# Mutating a minibinder against a Dorylaimia PDZ protein

The target is a PDZ domain-containing protein from Dorylaimia.

Target sequence: MSTTETVTVRMSRSDPSTIWGFRLHGGKEFSTPLVISKVTERSLSERAGLKEGDQVVSISGRSAASMFHKEAQEAIFACGDNVELVVQRY

Starting binder sequence: MSAFEREIMKEILKRLIREAKRILEEDEGLSEEEKREYKMMIRYAAMMLQELEFEEEEEEEAKAANQ

The two are predicted to dock like this:
């Protein structure tokens, strides 16, 4: 049995051109959980405490458990300039 | 996509962002809907730029792994 930690990561940008600095991997069509596969050094994501390997549980209140990869990307986009990720970290 | 083509696309996206920002800052006649549309264009262009940067990193990692 693995132990997990639930982390809430909140980040905001004042400039819509600022990248968040994380990449998603996985999703329902791949039969794998949505996970953070990359976090860009010195990005908003790194500073907010997001880490590679974090499994995405929700995107600004929407459950990510059964999202397709594209749905997750669209959910991030729909958040505009304020994103809240709830992740499970092992 | 080749490294050359990726750099061209990144420059196009950077120009799109620059111009959309200029319009938002300088055009006093934009409706609220038009402003939202320009901001969405900027966000979308930034997302595409980030993905191109990640693809570049993956390509470099793959080259290193195959040496």
């Amino acid at each position: 049995m693995s132990t997990t930690e639930t982390v809430t990561v909140r980040m905001s940008r004042s400039d819509p051109s600022t990248i968040w600095g994380f990449r998603l991997h996985g999703g329902k069509e791949f039969s794998t959980p949505l996970v953070i596969s990359k976090v860009t050094e010195r990005s908003l994501s790194e500073r907010a405490g997001l880490k590679e390997g974090d499994q995405v549980v929700s995107i600004s209140g929407r459950s990510a458990a059964s999202m397709f990869h594209k749905e997750a990307q669209e959910a991030i986009f729909a958040c505009g300039d304020n994103v809240e990720l709830v992740v499970q970290r092992y | 996509m080749s490294a050359f083509e990726r750099e061209i696309m990144k420059e196009i996206l950077k120009r799109l962002i620059r111009e959309a920002k200029r319009i938002l800052e300088e055009d006093e006649g934009l409706s609220e809907e038009e402003k939202r549309e320009y901001k969405m264009m900027i966000r979308y262009a930034a997302m595409m730029l980030q993905e191109l940067e990640f693809e570049e990193e993956e390509e470099e990692e793959a080259k290193a792994a195959n040496q």

Every structure and binding outcome here is predicted by computation, and none has been measured.

## Trial 1

What do Q50L, E55L and E57D, all in the binder's second helix, do to the starting design?

Predicted affinity decreases sharply. Binder Gln50 lies against target Ile19 and hydrogen-bonds to the target backbone at Gly21 and Phe22, which a leucine side chain cannot do. The binder shifts to another pose, with Leu50 on target Phe77, Asp57 paired with target Arg23 instead of Lys38, and Leu55 without a steady partner. The lost hydrogen bonds are a plausible cause, and the starting design remains the parent sequence.

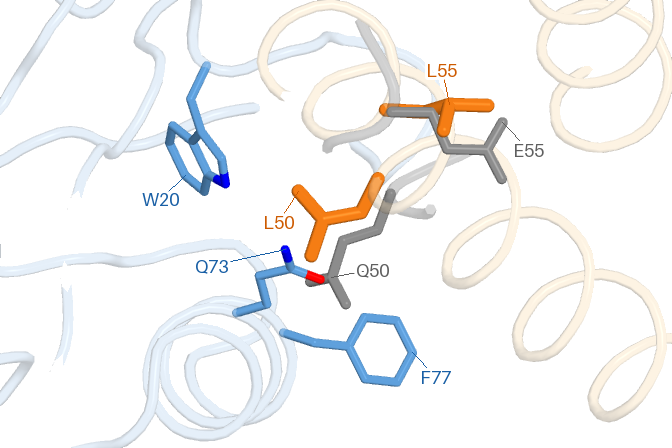
Q50L and E55L near target Trp20, Gln73 and Phe77, with the old binder laid onto the new pose, old side chains gray, new ones orange and target residues blue. Dashes in these pictures mark polar contacts in a single prediction; some don't hold up in repeat predictions, and the text doesn't count them.

## Trial 2

How does the binder fare with two new charges, M40E and I42R?

It ranks far lower, and the model cannot place it reliably. In the parent sequence, Met40 rests on target Phe77 and Ile42 on the target loop at Pro16 and Ser17. Charged groups are costly to withdraw from water, so either mutation could spoil this packing.

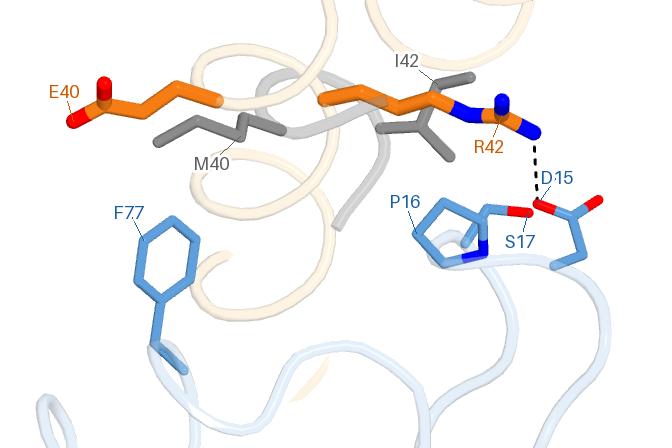
I42R and M40E with target Asp15, Pro16, Ser17 and Phe77.

## Trial 3

Do the neutral polar mutations M40Q and E51T help or hurt?

The pair is predicted to be very harmful, leaving no well-defined complex. Glutamine is about as long as binder Met40 but offers target Phe77 a less greasy surface. Threonine cannot replace the salt bridge from binder Glu51 to Arg23, on a target strand. Either loss may be responsible.

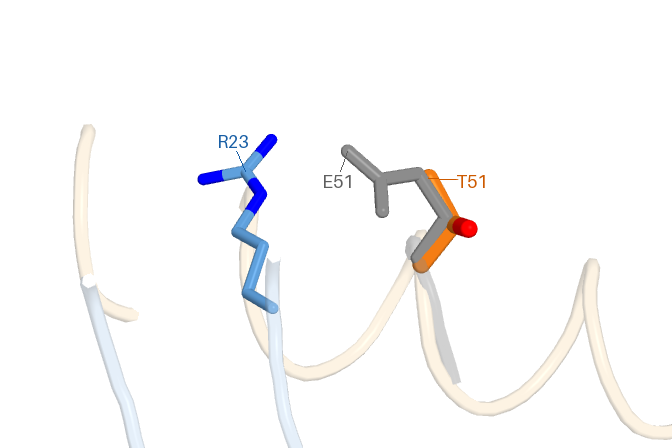
E51T beside target Arg23, with the variant laid onto the earlier design's pose.

## Trial 4

What follows from K39I and M47Y?

The variant comes out ahead in the prediction and becomes the parent sequence. Binder Lys39 only grazes target Pro16, whereas Ile39 settles against its nonpolar ring. Likewise, binder Met47 hardly reaches target Phe77, while Tyr47 lies against it and hydrogen-bonds to target Gln73. Both mutations firm up marginal contacts, so neither can take sole credit.

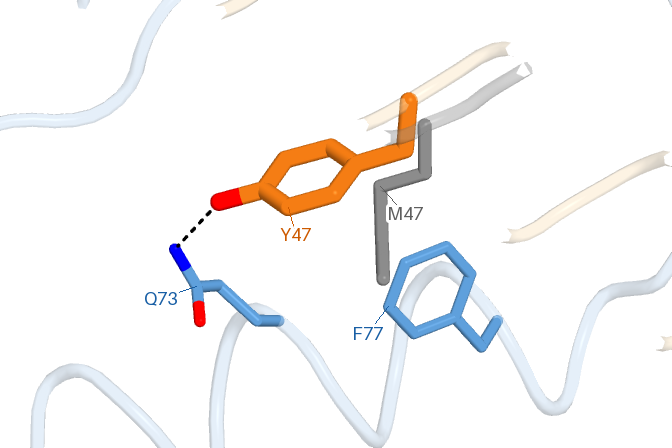
M47Y with target Gln73 and Phe77.

## Trial 5

How do the hydrophobic mutations R43L, Q50M and E51F compare with the new parent sequence?

They make binding much less likely, by the model, and no dependable pose emerges. The binder gives up the salt bridges from Arg43 to target Asp81 and from Glu51 to target Arg23, along with the Gln50 amide that bonds to the target backbone. Extra nonpolar surface apparently cannot replace this set of polar interactions.

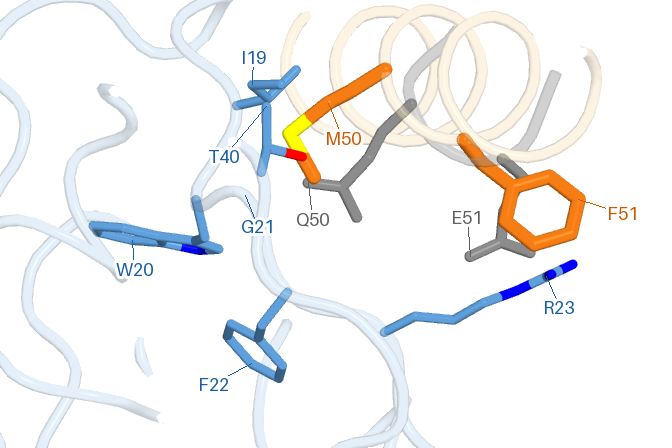
Q50M and E51F, laid onto the earlier design's pose, with target Ile19 through Arg23 and Thr40.

## Trial 6

Where do K21Y, F54M and E58I leave the design?

It falls far behind in the prediction, with its placement uncertain. Lys21, in the binder's first helix, normally pairs with target Asp15 and hydrogen-bonds to target Ser17, while binder Glu58 pairs with target Arg23. Both charges disappear. Methionine also lacks the broad ring that binder Phe54 lays across target Phe22, Arg23 and Lys38, so all three mutations may contribute.

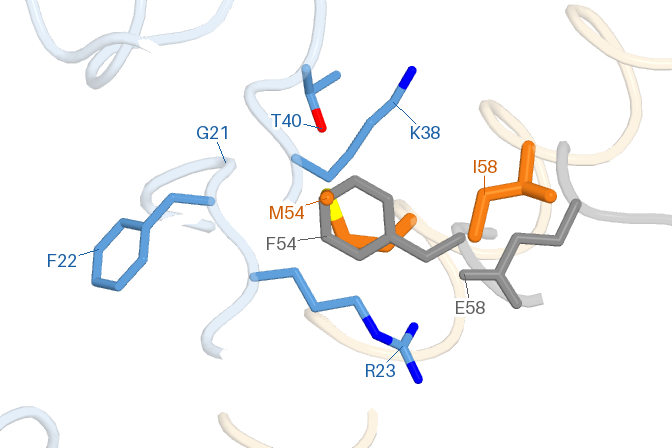
F54M and E58I with target Gly21, Phe22, Arg23, Lys38 and Thr40.

## Trial 7

What is the effect of R43A, Y47M and Q50R?

Predicted affinity drops steeply, and no clear binding mode remains. Alanine removes the binder's salt bridge to target Asp81, and arginine may be too long for the place where binder Gln50 meets the target backbone. Y47M only restores a residue that the starting design tolerates, which casts more suspicion on the other two.

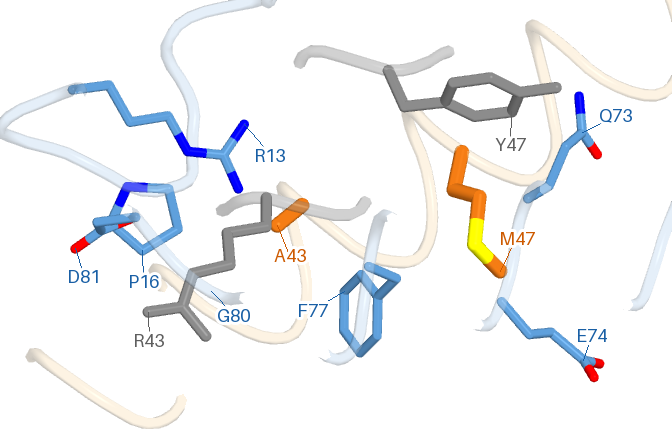
R43A and Y47M with target residues including Arg13, Gln73, Phe77 and Asp81.

## Trial 8

How does the model judge I42L, E51D and E61V?

It ranks the variant far lower. Binder Leu42 still lies on target Pro16 and Ser17, and binder Asp51 still pairs with target Arg23. The evident loss is the salt bridge from binder Glu61 to target Lys38, as Val61 makes no lasting contact. That pairing may matter, but the contacts do not fully explain so large a drop.

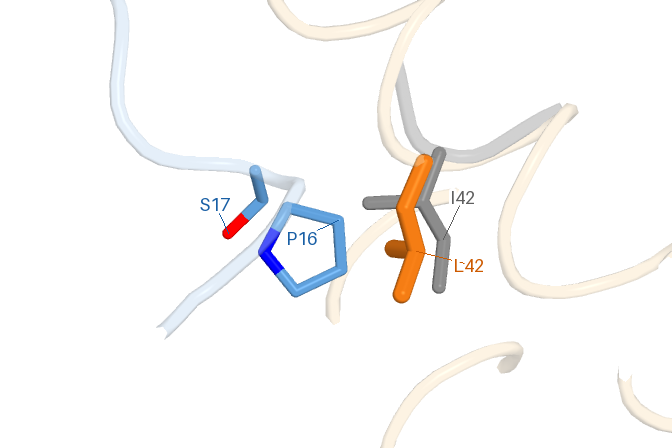
I42L with target Pro16 and Ser17.

## Trial 9

What happens when Y44K, Y47R and E57K add positive charge?

Binding becomes far less likely, by the model, which settles on no pose. Binder Tyr44 and Tyr47 both cover target Phe77, and flexible charged side chains are probably poor substitutes for their rings. E57K also reverses a charge near target Lys38, where it could introduce repulsion.

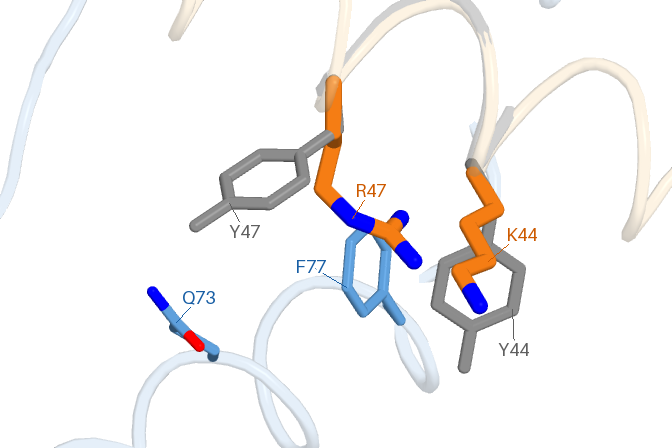
Y44K and Y47R near target Gln73 and Phe77, with the variant laid onto the earlier design's pose.

## Trial 10

Which way do R43H, Y44L and Y47S move the prediction?

The design comes out far behind, without a trustworthy pose. Histidine is shorter than binder Arg43 and mostly neutral, making it a poorer partner for target Asp81. The binder also loses both rings beside target Phe77. Leucine at least remains hydrophobic, whereas serine offers little surface, but their effects are not separated here.

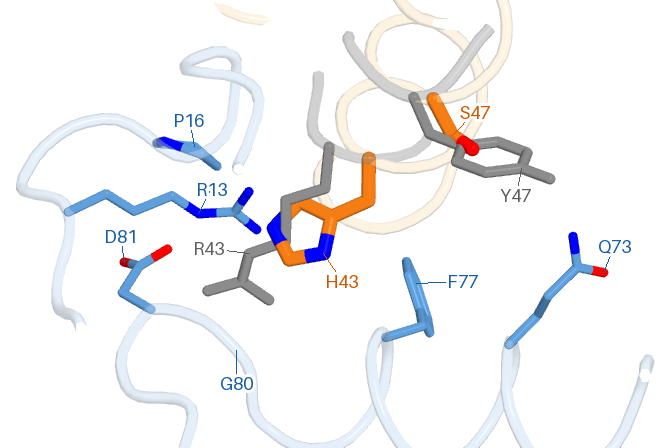
R43H and Y47S with target Arg13, Pro16, Gln73, Phe77, Gly80 and Asp81.

## Trial 11

What do Y47D, Q50H and E55N do together?

They are predicted to be strongly harmful, and the binder's position becomes unclear. Binder Asp47 would bring a carboxylate to the nonpolar ring of target Phe77. Histidine can form hydrogen bonds, but its rigid ring may not reproduce the geometry of binder Gln50. Binder Glu55 only skims target Arg23, so it has less contact to lose.

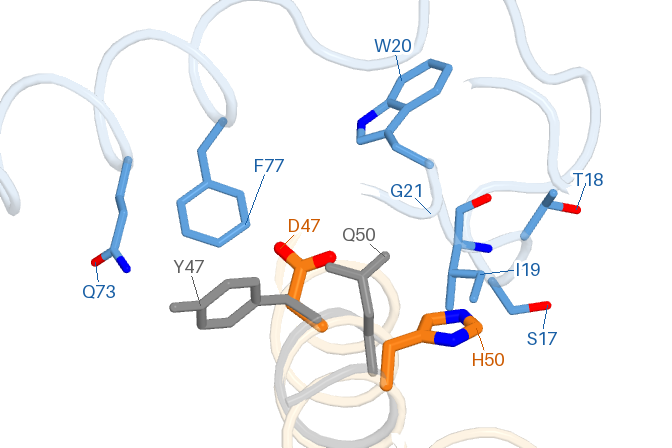
Q50H and Y47D, laid onto the earlier design's pose, with target Ser17 through Gly21, Gln73 and Phe77.

## Trial 12

How does the reversion I39K fare alongside Q50E?

Predicted affinity decreases. Binder Lys39 scarcely meets target Pro16, and binder Ile17 loses its contact with target Ser17. Binder Glu50 stays against target Ile19 and is still modelled as bonding to the backbone of target Gly21 and Phe22. The decline could reflect looser packing on the loop, the cost of placing a charge against the backbone, or both.

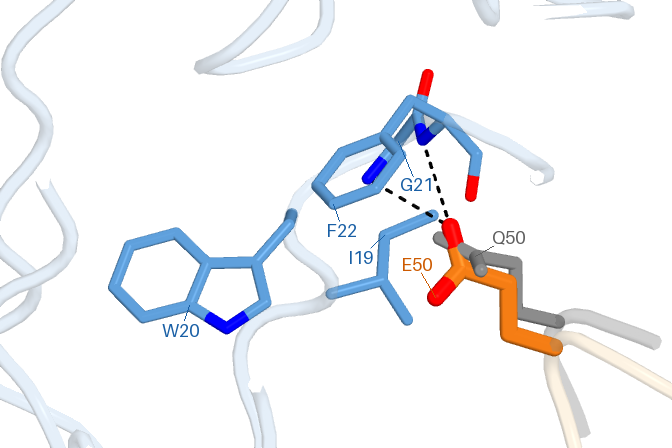
Q50E with target Ile19, Trp20, Gly21 and Phe22.

## Trial 13

What if I39K comes with Y44L and Y47F instead?

The combination is predicted to be harmless, ranking about level with the parent sequence, which is kept. Binder Leu44 and Phe47 both contact target Phe77, and Phe47 leans on target Gln73 without the tyrosine's hydrogen bond. Binder Lys39 again has little contact with target Pro16.

This suggests that nonpolar coverage matters more at binder positions 44 and 47 than either hydroxyl. It also points toward Q50E as the problem in trial 12, although gains and losses could be cancelling here.

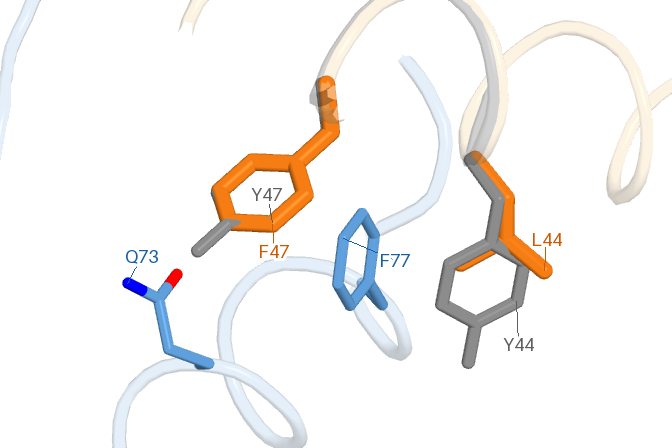
Y47F and Y44L with target Gln73 and Phe77.

## Trial 14

How does Y44L perform with E55D and E60M?

Predicted affinity increases, and all three mutations enter the parent sequence. Binder Leu44 maintains the contact with target Phe77. Though shorter, binder Asp55 forms a salt bridge with target Arg23, which Glu55 only brushed, and binder Glu51 gains a backbone hydrogen bond with the same arginine. Binder Met60, like the glutamate before it, has no persistent target contact. Better engagement of the arginine is a reasonable explanation, but E55D is not tested alone.

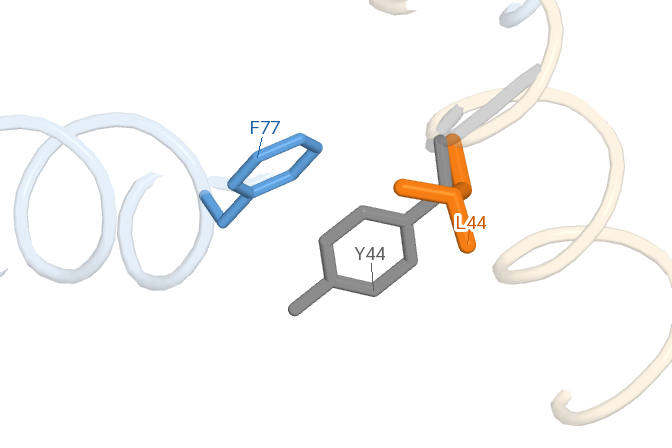
Y44L beside target Phe77.

## Trial 15

What comes of R43S, A46V and E51W?

The variant ranks far lower and has no reliable placement. The binder loses salt bridges in two regions, from Arg43 to target Asp81 and from Glu51 to target Arg23. Binder Ala46 also sits against target Ser17, where a branched valine might crowd the loop.

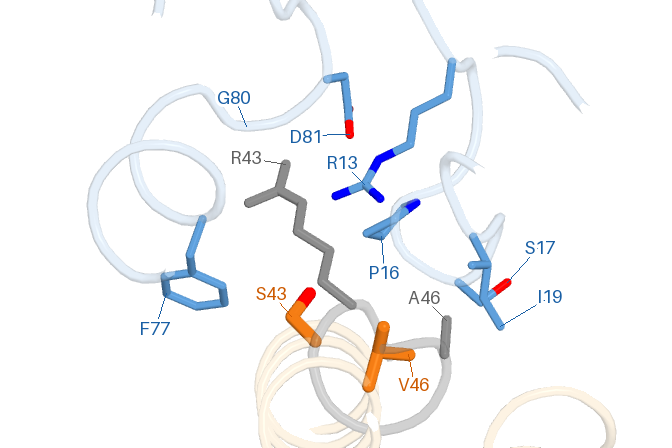
R43S and A46V with target residues including Pro16, Ser17, Ile19 and Asp81.

## Trial 16

Is binding more or less likely with I17D, I39L and E51I?

It is much less likely, by the model, and no convincing complex forms. Aspartate puts a charge where binder Ile17 meets target Ser17, and it is also a poor helix former. E51I removes an acidic partner of target Arg23. Both seem likelier causes than I39L, which keeps a hydrophobic side chain available for target Pro16.

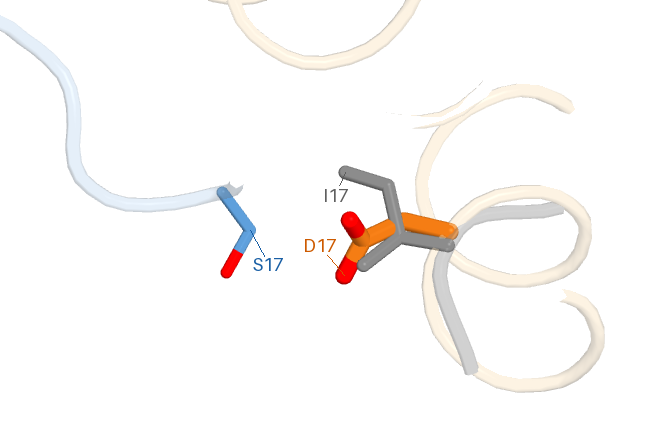
I17D beside target Ser17, with the variant laid onto the earlier design's pose.

## Trial 17

What is the result of K14R, Y47M and E53M?

The design ranks higher and becomes the parent sequence. Binder Glu53 has no steady target partner, but Met53 reaches target Ile19, a good nonpolar match. Binder Met47 rests on target Phe77 while giving up the hydrogen bond to target Gln73, and binder position 14 makes no lasting contact before or after.

Elsewhere, binder Gln50 adds a hydrogen bond to the backbone of target Trp20, binder Phe54 picks up target Gly21, and binder Arg43 leaves target Pro16. A closer fit around target Ile19 may explain the gain, though no single mutation is isolated.

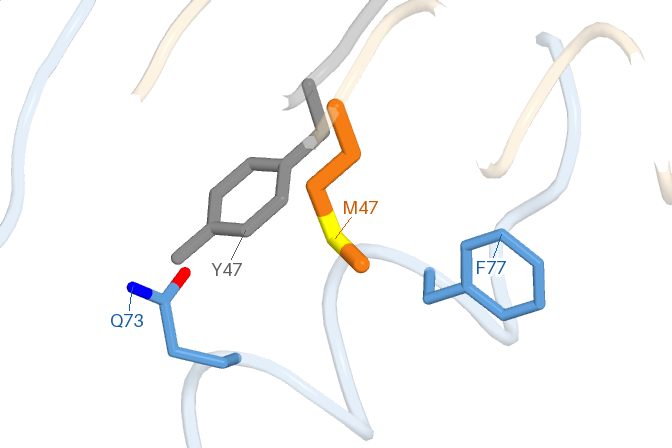
Y47M with target Gln73 and Phe77.

## Trial 18

How does this parent sequence respond to R43L, A46D and D55N?

Its predicted affinity decreases greatly, and the pose is no longer well defined. R43L and D55N neutralize binder side chains that pair with target Asp81 and Arg23, respectively. A46D adds both bulk and charge where a small methyl group meets target Ser17. Any of these could contribute.

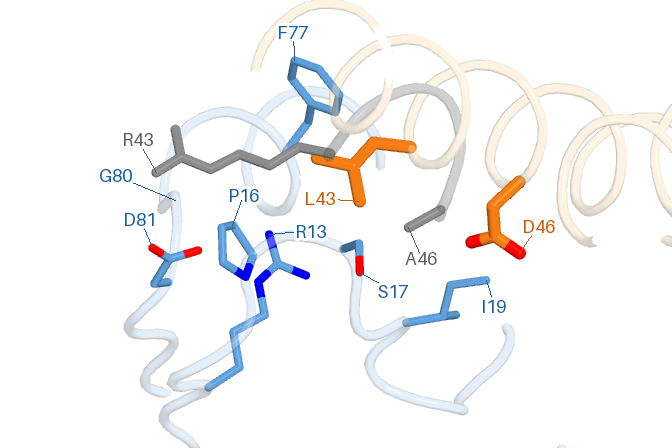
R43L and A46D with target residues including Arg13, Ser17, Phe77 and Asp81.

## Trial 19

What happens when D55N is combined with R43Y and Q50E?

The variant comes out far behind in the prediction, with no dependable pose. Binder Tyr43 and Asn55 cannot form the salt bridges to target Asp81 and Arg23. Binder Glu50 keeps glutamine's shape but loses its hydrogen-bond donor. Q50E retained a pose in trial 12, so the missing salt bridges may deepen the damage, although the parent sequences differ.

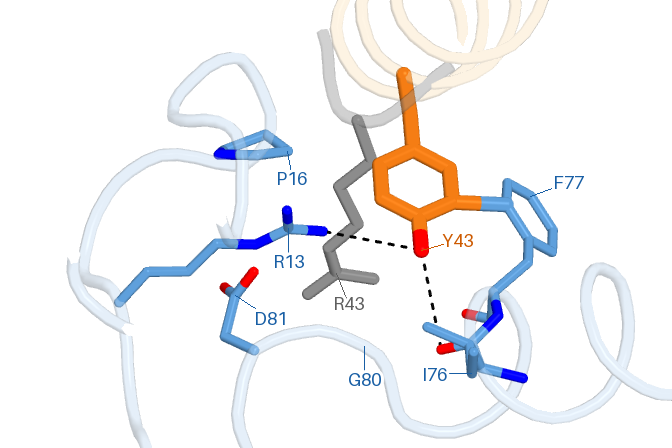
R43Y with target Arg13, Pro16, Ile76, Phe77, Gly80 and Asp81.

## What the target wants from a binder

The best design comes from trial 17. It ranks far higher than the start and has a confidently predicted interface. It carries K14R, K39I, Y44L, E53M, E55D and E60M, with position 47 back at its original methionine.

Final binder sequence: MSAFEREIMKEILRRLIREAKRILEEDEGLSEEEKREYIMMIRLAAMMLQELMFDEEEEMEAKAANQ

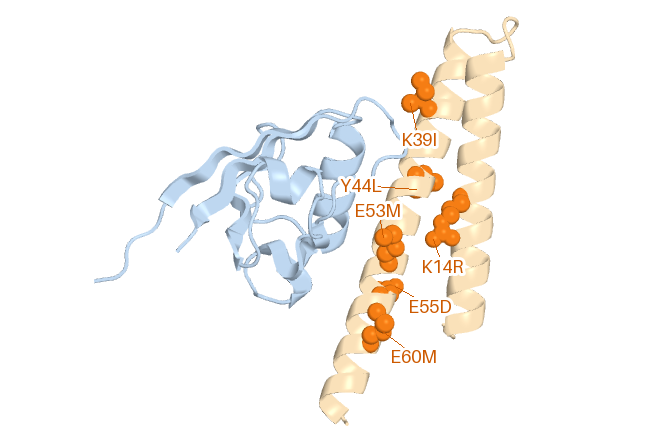
The whole final complex, with the target pale blue, the binder pale orange and side chains that differ from the start as orange spheres.

The predictions favor an interface carried mainly by the binder's second helix. At its center, Gln50 offers a neutral amide to the target backbone from Trp20 to Phe22. Binder Arg43 pairs with target Asp81, despite the nearby positive charge of target Arg13. Binder Glu51, Asp55 and Glu58 gather around target Arg23, and binder Glu61 pairs with target Lys38. Every variant that replaces binder Arg43, Gln50 or Glu51 ranks lower, though always with other mutations present.

Around these polar contacts, the predictions favor nonpolar packing. Binder Met40, Leu44 and Met47 cover target Phe77, with aromatic residues also tolerated at 44 and 47. Binder Met53 meets target Ile19, and binder Phe54 lies across the target's strands. The target loop from Asp15 to Ser17 is met by the binder's hydrophobic Ile17 and Ile42, small Ala46 and positive Lys21.

The combinations to avoid, by the model, are those that put charged or small polar residues against target Phe77, enlarge binder Ala46, replace the binder's Gln50 amide, or trade established salt bridges for hydrophobic bulk.